Interviewer: How does an antibody grip a surface where acids and lysines sit beside exposed backbone and small hydrophobic patches? Our target is a thioredoxin-dependent peroxiredoxin from the PVC group.

Target: MFASSKNSSFPIGSAAPAVTAIDHNGDAIDLGEALSEKLSLVFFYPKAHTPGCTQQACSLRDAFSLLQEKGVQVFGVSSDSPKSQKSFRDKNALPYTLISDKKSVIANAFGKSRWSRHAYLFNQGVLIWKDTHGATASQGEEAIAALKALGLY

Starting Fv: VH: EVQLVQSGAEVKKPGASVKVSCKASGYTFLGLKIHWVRQAPGQGLEWIGGINPVTGRTKYRRKFQGRVTMTADTSTSTVYMELSSLRSEDTAVYYCTRRGLLLGYYYLDYWGQGTLVTVSS VL: DVQVTQSPSSLSASVGDRVTITCRSSQSLLLSNGKNDLSWYLHKPGKAPQLLIYGASRRASGVPDRFSGSGSGTDFTLTISSLQPEDFATYYCLQNVYSLYTFGQGTKVEIK

The predicted pose of the binder on its target:
Amino acid sequence: MFASSKNSSFPIGSAAPAVTAIDHNGDAIDLGEALSEKLSLVFFYPKAHTPGCTQQACSLRDAFSLLQEKGVQVFGVSSDSPKSQKSFRDKNALPYTLISDKKSVIANAFGKSRWSRHAYLFNQGVLIWKDTHGATASQGEEAIAALKALGLY
Amino acid sequence: EVQLVQSGAEVKKPGASVKVSCKASGYTFLGLKIHWVRQAPGQGLEWIGGINPVTGRTKYRRKFQGRVTMTADTSTSTVYMELSSLRSEDTAVYYCTRRGLLLGYYYLDYWGQGTLVTVSS
Amino acid sequence: DVQVTQSPSSLSASVGDRVTITCRSSQSLLLSNGKNDLSWYLHKPGKAPQLLIYGASRRASGVPDRFSGSGSGTDFTLTISSLQPEDFATYYCLQNVYSLYTFGQGTKVEIK
């Protein structure tokens, strides 16, 4: 309520942050560049391998074919190590990139706490939708609904 | 309707710079990339580079690196391409064009009318 | 850098002829989602380039049915099934797999 108005520091229309990241393979990725190139969904989860985060990631896995068909890249972000992210990805057959944000550089650039579940949609570098109360089992459906409401589906 | 309207023709001497503008209208979000393409007399189309107008990120073809600068003014929905150290080989029609997105496809969907830049000694 | 090569560089044809132009890429243009990031453009003197085909095979709005695109991966074809007087122009393929665009060198279609 009051906290949500104070947490609007990264408002709709903002440019994608100029951040770099380490992916689940330990490889460097220019996330700012990636978010600027294509329609992109970034979702944050508190901790890999937990039930809620597993439900969220698997919901997006199940929606992935539709998201990809609409040109949407998907990135999952948490403070877990690259090795833990890769294990999480492999165990759940996740088809998208997971990012290790161990120092919370990415989370801080988005203005979020490390323990919250957020989702963000960028249209080629422009933030067009965010949800600071991210879903678990319905995250994929909510991402599709957001695209529909924005005329991108 | 989507429109890209470019600044008028320019005549320049070798060694000078030229700055061509491209004003976009008819769409809501300025996140769509703008690219620049030229055609010199008797030559094919040549991609110069592109800019994301919201993030300011640019990419240039290697041969133009160091001579081209692309900028954007989001308050006026205008992008600029500046080409410096002009030579007679830079005589061309310069086009701006927008990278659109539809059903997961990215393509150059709208083009400006072109700006003739003539470099003569 | 991705190279794209068109064939032929030019051709002479009569109204009503079937025309085929090919584009070969040094690297695959097939994206992980099964889509090819290859476009075809028409360019006439004094006019801006005009999009004909995107995604290798989809006609842009307003493009006549006589234009078709096919191919996947590295080999692509633009076909004009029955050449019309307004189709005498230069045709270009364009790739953007790596966010660095490359045009083919062009194919000039001339009246015989």

Designer: Every structure and effect on binding here is computed, with nothing measured. Binder residues carry HC or LC, for heavy or light chain, and are numbered sequentially along each; the rest are the target's.

Interviewer: The first step is HC Y106G. The tyrosine lies against K38 and Q124 and hydrogen-bonds to the L39 and G71 backbones.

Designer: Predicted affinity decreases sharply, and no reliable pose emerges. Glycine presumably leaves a hole where the ring and hydroxyl sit.

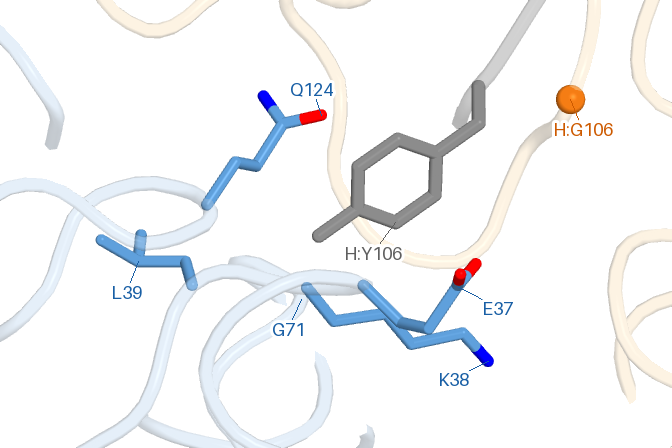
HC Y106G overlaid on the parent pose near target K38, L39 and Q124, with the old side chain gray, the new orange and the target blue. Here and below, any dashes link polar atoms that lie close in one sampled model; a bond that most other predictions lack is treated as absent in the text.

Interviewer: What about HC L103D, where leucine only grazes E69 and K70?

Designer: Computed binding goes up, and this becomes the parent sequence. Aspartate forms a salt bridge with K70, which seems to outweigh losing HC T55's contact with G125 and HC Y106's bond to G71.

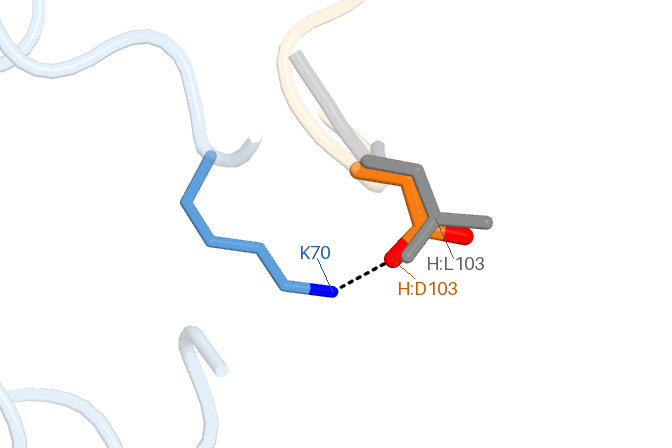
HC L103D beside target K70.

Interviewer: Next is HC R57E/Y106F. The arginine pairs with D30 and E33 and rests on G32; the tyrosine still meets K38, L39 and Q124.

Designer: The pair is expected to hurt badly, leaving the pose uncertain. Charge repulsion, the missing hydroxyl or both could be responsible.

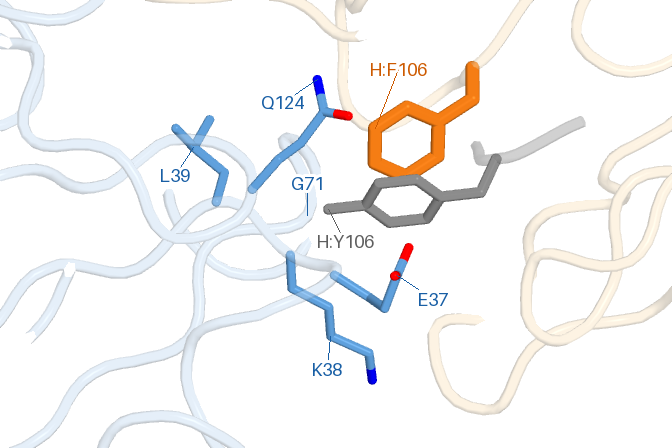
HC Y106F near target K38, L39 and Q124.

Interviewer: And HC L32Q? That leucine just brushes Q124.

Designer: Predicted affinity is essentially unchanged, so leucine stays. HC T55 regains G125, but glutamine also only skims Q124, suggesting a peripheral position.

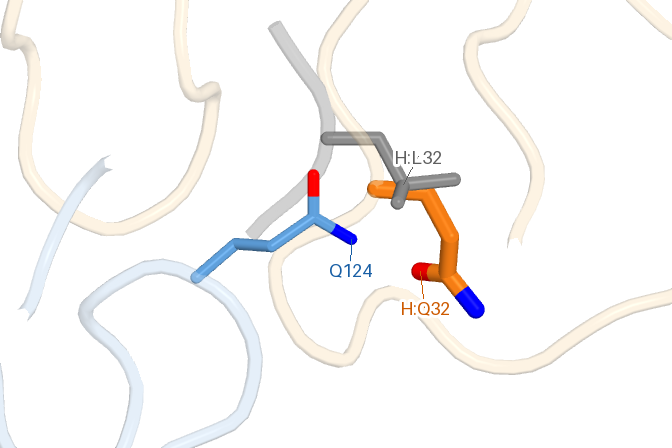
HC L32Q beside target Q124.

Interviewer: HC V54L lengthens a side chain nestled against A15 and V126.

Designer: It is predicted to bind far more weakly, without a dependable pose. The patch probably has room for compact valine but not for leucine.

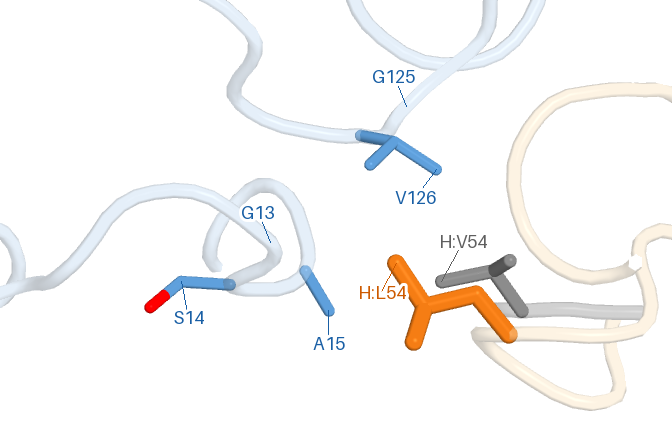
HC V54L near target A15, G125 and V126.

Interviewer: How does HC G31M fare? Glycine hardly reaches N123, Q124 and V126.

Designer: Computed binding holds about level, and glycine is kept. Methionine lies across N123, V126 and I128, but ordering its flexible chain may cost what the contact earns.

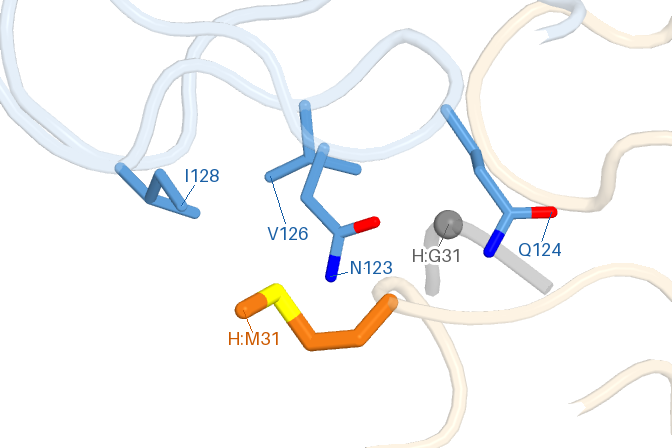
HC G31M near target N123, V126 and I128.

Interviewer: Now HC R57E alone, replacing the partner of D30 and E33.

Designer: Predicted affinity decreases steeply, with no trustworthy pose. An acid facing these acids is likely repelled. That could account for the earlier double mutation, so the effect of HC Y106F remains unknown.

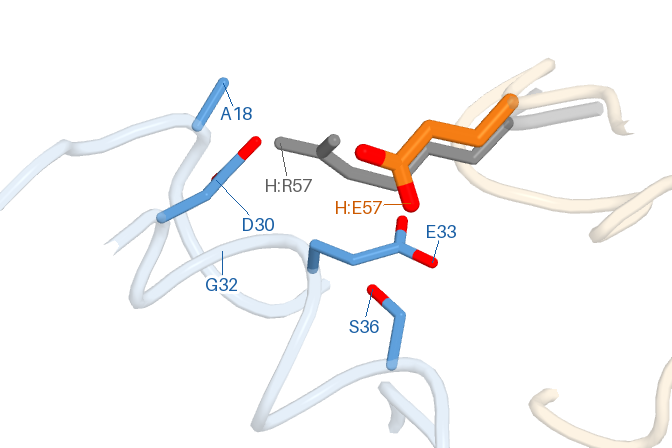
HC R57E overlaid on the parent pose near target D30 and E33.

Interviewer: HC G104W replaces a glycine in faint contact with E69, K70 and G71.

Designer: That is expected to hurt greatly. The pose is unresolved, perhaps because the loop runs too close to the target to fit an indole.

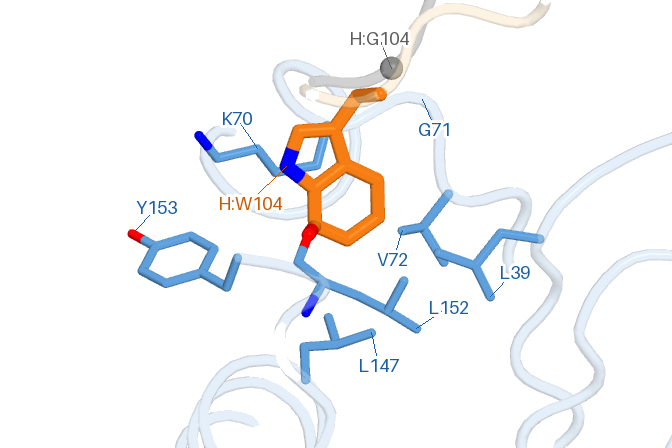
HC G104W near target K70, G71 and L152.

Interviewer: And HC G104R, beside the same residues?

Designer: Computed binding again goes far down, with no settled pose. Even with acidic E69 nearby, arginine is not tolerated, which suggests a need for glycine's size or backbone freedom.

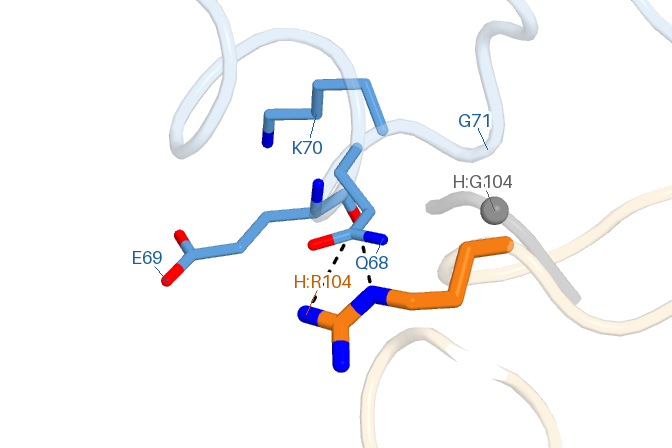
HC G104R near target E69, K70 and G71.

Interviewer: In HC R99N, the outgoing arginine salt-bridges E37 and hydrogen-bonds to its backbone and to Q124.

Designer: The variant is predicted to bind more tightly and becomes the parent sequence. Asparagine only grazes Q124, while HC K33 gains packing with Q124, HC T55 with A15 and HC L101 with L152. Links from HC N52 to S36, HC R57 to D30 and HC K59 to E33 disappear. The shorter residue may let the interface resettle, though the contacts don't clearly explain the gain.

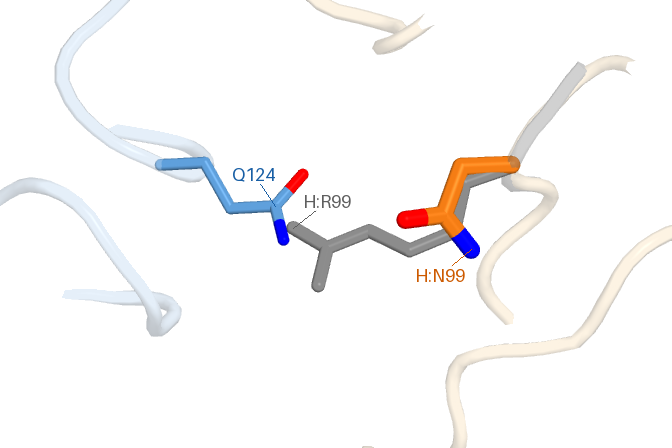
HC R99N near target Q124, with the old binder overlaid on the new pose.

Interviewer: HC L101F puts a ring where leucine meets L39 and L152.

Designer: Predicted affinity decreases greatly. Phenylalanine touches the same residues, but salt bridges rearrange, and HC K33 and HC T55 lose their new packing. The ring may nudge the whole interface.

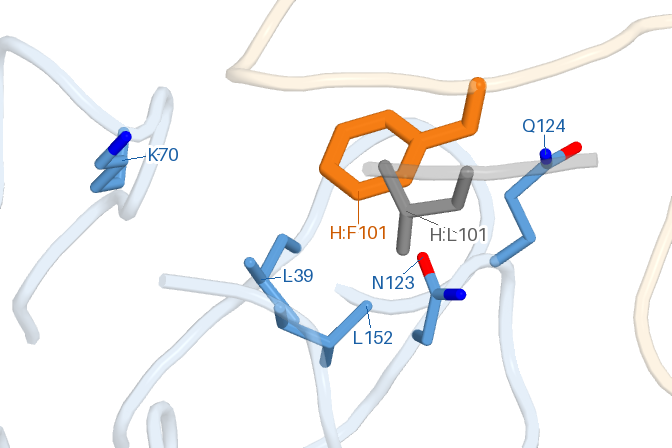
HC L101F near target L39 and L152.

Interviewer: What of HC T28I/L102M? The threonine has no lasting target contact, and the leucine leans on L152.

Designer: Together they are expected to hurt. Isoleucine makes no steady contact either, and methionine reaches G151 as well as L152. The contacts offer no explanation, and neither mutation can be singled out.

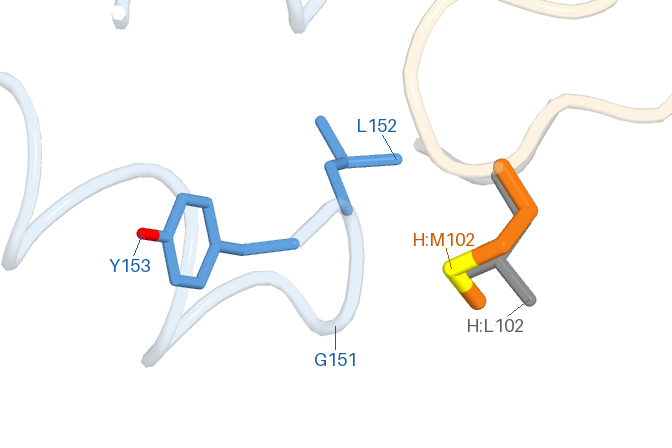
HC L102M near target G151 and L152.

Interviewer: HC G104S changes a glycine whose backbone now hydrogen-bonds to that of K70.

Designer: Computed binding goes down. Serine rests against K70 without that bond. HC L102 and HC D103 lose contacts with L152, and HC Y106 its bond to L39, so even a small side chain seems to displace the loop.

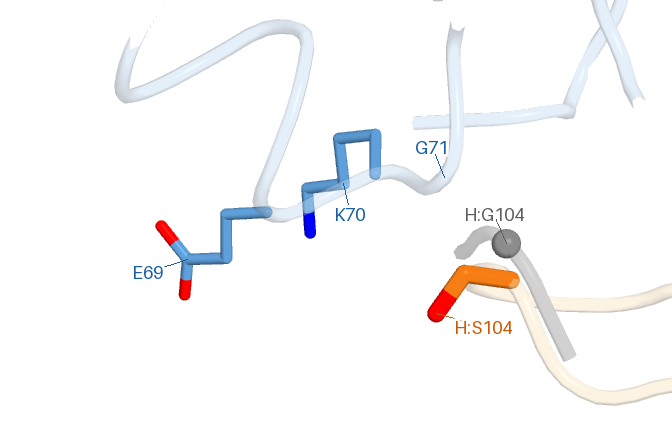
HC G104S near target E69, K70 and G71.

Interviewer: And HC Y106H? Tyrosine currently bonds to N123 and the L39 backbone while lying against Q124.

Designer: It is predicted to bind much more weakly, with no clear pose. Histidine is probably too short to stand in for the ring and hydroxyl.

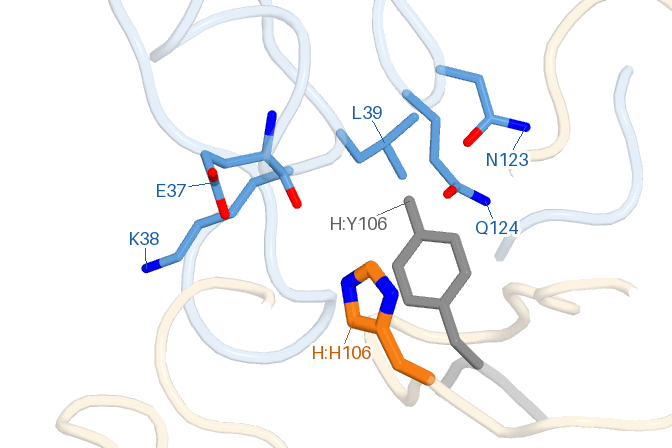
HC Y106H near target L39, N123 and Q124.

Interviewer: Take HC K33R/N52Q. Lysine pairs with E37 and touches Q124, whose backbone bonds to the asparagine.

Designer: Predicted affinity increases, and both mutations enter the parent sequence. Arginine keeps lysine's contacts and adds a bond to the S36 backbone, while glutamine trades the Q124 bond for packing against V126. Arginine's extra hydrogen-bond donors may contribute, but the two effects aren't separated.

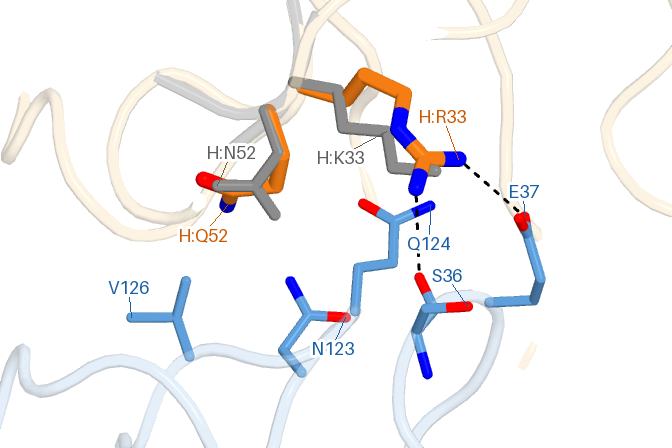
HC K33R/N52Q near target S36, E37, Q124 and V126.

Interviewer: HC R33L/Q52M makes both positions hydrophobic, where they now meet S36, E37, Q124 and V126.

Designer: Computed binding goes down sharply, and the pose changes. Methionine contacts N123, V126 and I128, but leucine scarcely reaches Q124. Losing the E37 salt bridge is a plausible cause, though not isolated.

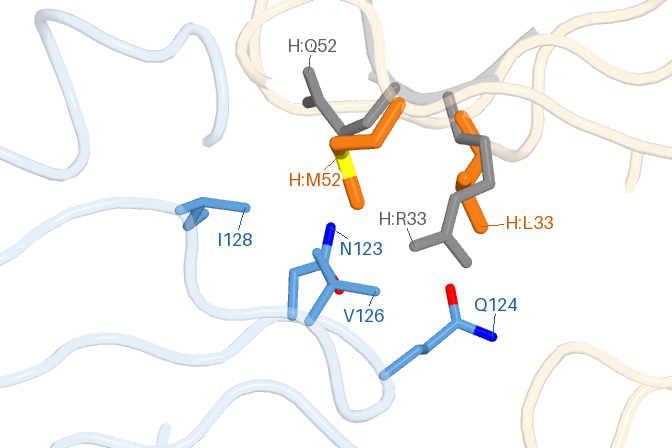
HC R33L/Q52M near target N123, Q124, V126 and I128, with the old binder overlaid on the new pose.

Interviewer: Which design comes out best?

Designer: The one carrying HC K33R/N52Q/R99N/L103D, predicted to bind far more tightly than the start: VH: EVQLVQSGAEVKKPGASVKVSCKASGYTFLGLRIHWVRQAPGQGLEWIGGIQPVTGRTKYRRKFQGRVTMTADTSTSTVYMELSSLRSEDTAVYYCTRNGLLDGYYYLDYWGQGTLVTVSS VL: DVQVTQSPSSLSASVGDRVTITCRSSQSLLLSNGKNDLSWYLHKPGKAPQLLIYGASRRASGVPDRFSGSGSGTDFTLTISSLQPEDFATYYCLQNVYSLYTFGQGTKVEIK

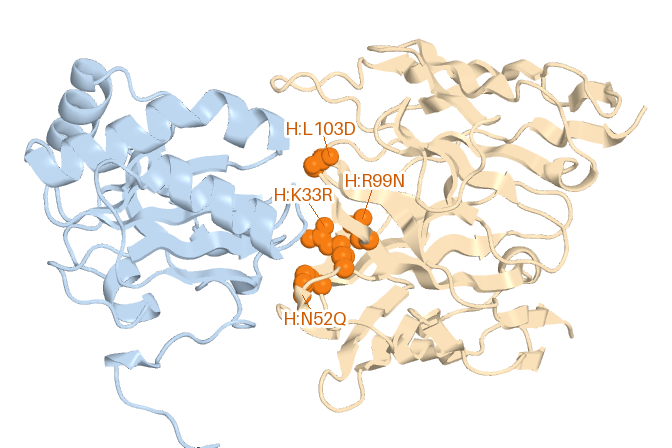
The final complex, with the target pale blue, the binder pale orange and HC K33R/N52Q/R99N/L103D as orange spheres.

Interviewer: So what does this target want from a binder?

Designer: The predictions favor matched charges: HC R33 and HC K59 at E37, HC R57 at E33, and HC D103 at K70. They favor modest aliphatic side chains on the hydrophobic patches, with HC V54 against A15 and V126, and HC L101 against L39 and L152. HC Q52 also covers V126.

They prefer tyrosine at HC 106, reaching L39 and N123, glycine at HC 104, and asparagine over arginine at HC 99, where it ends up bonded to Q124. LC N33 and LC K35 bond to the Q68 and E69 backbones, though no step varies them.

Avoid an acid at HC 57, extra bulk at HC 54, HC 101 or HC 104, a smaller residue at HC 106, and a hydrophobic pair at HC 33 and HC 52.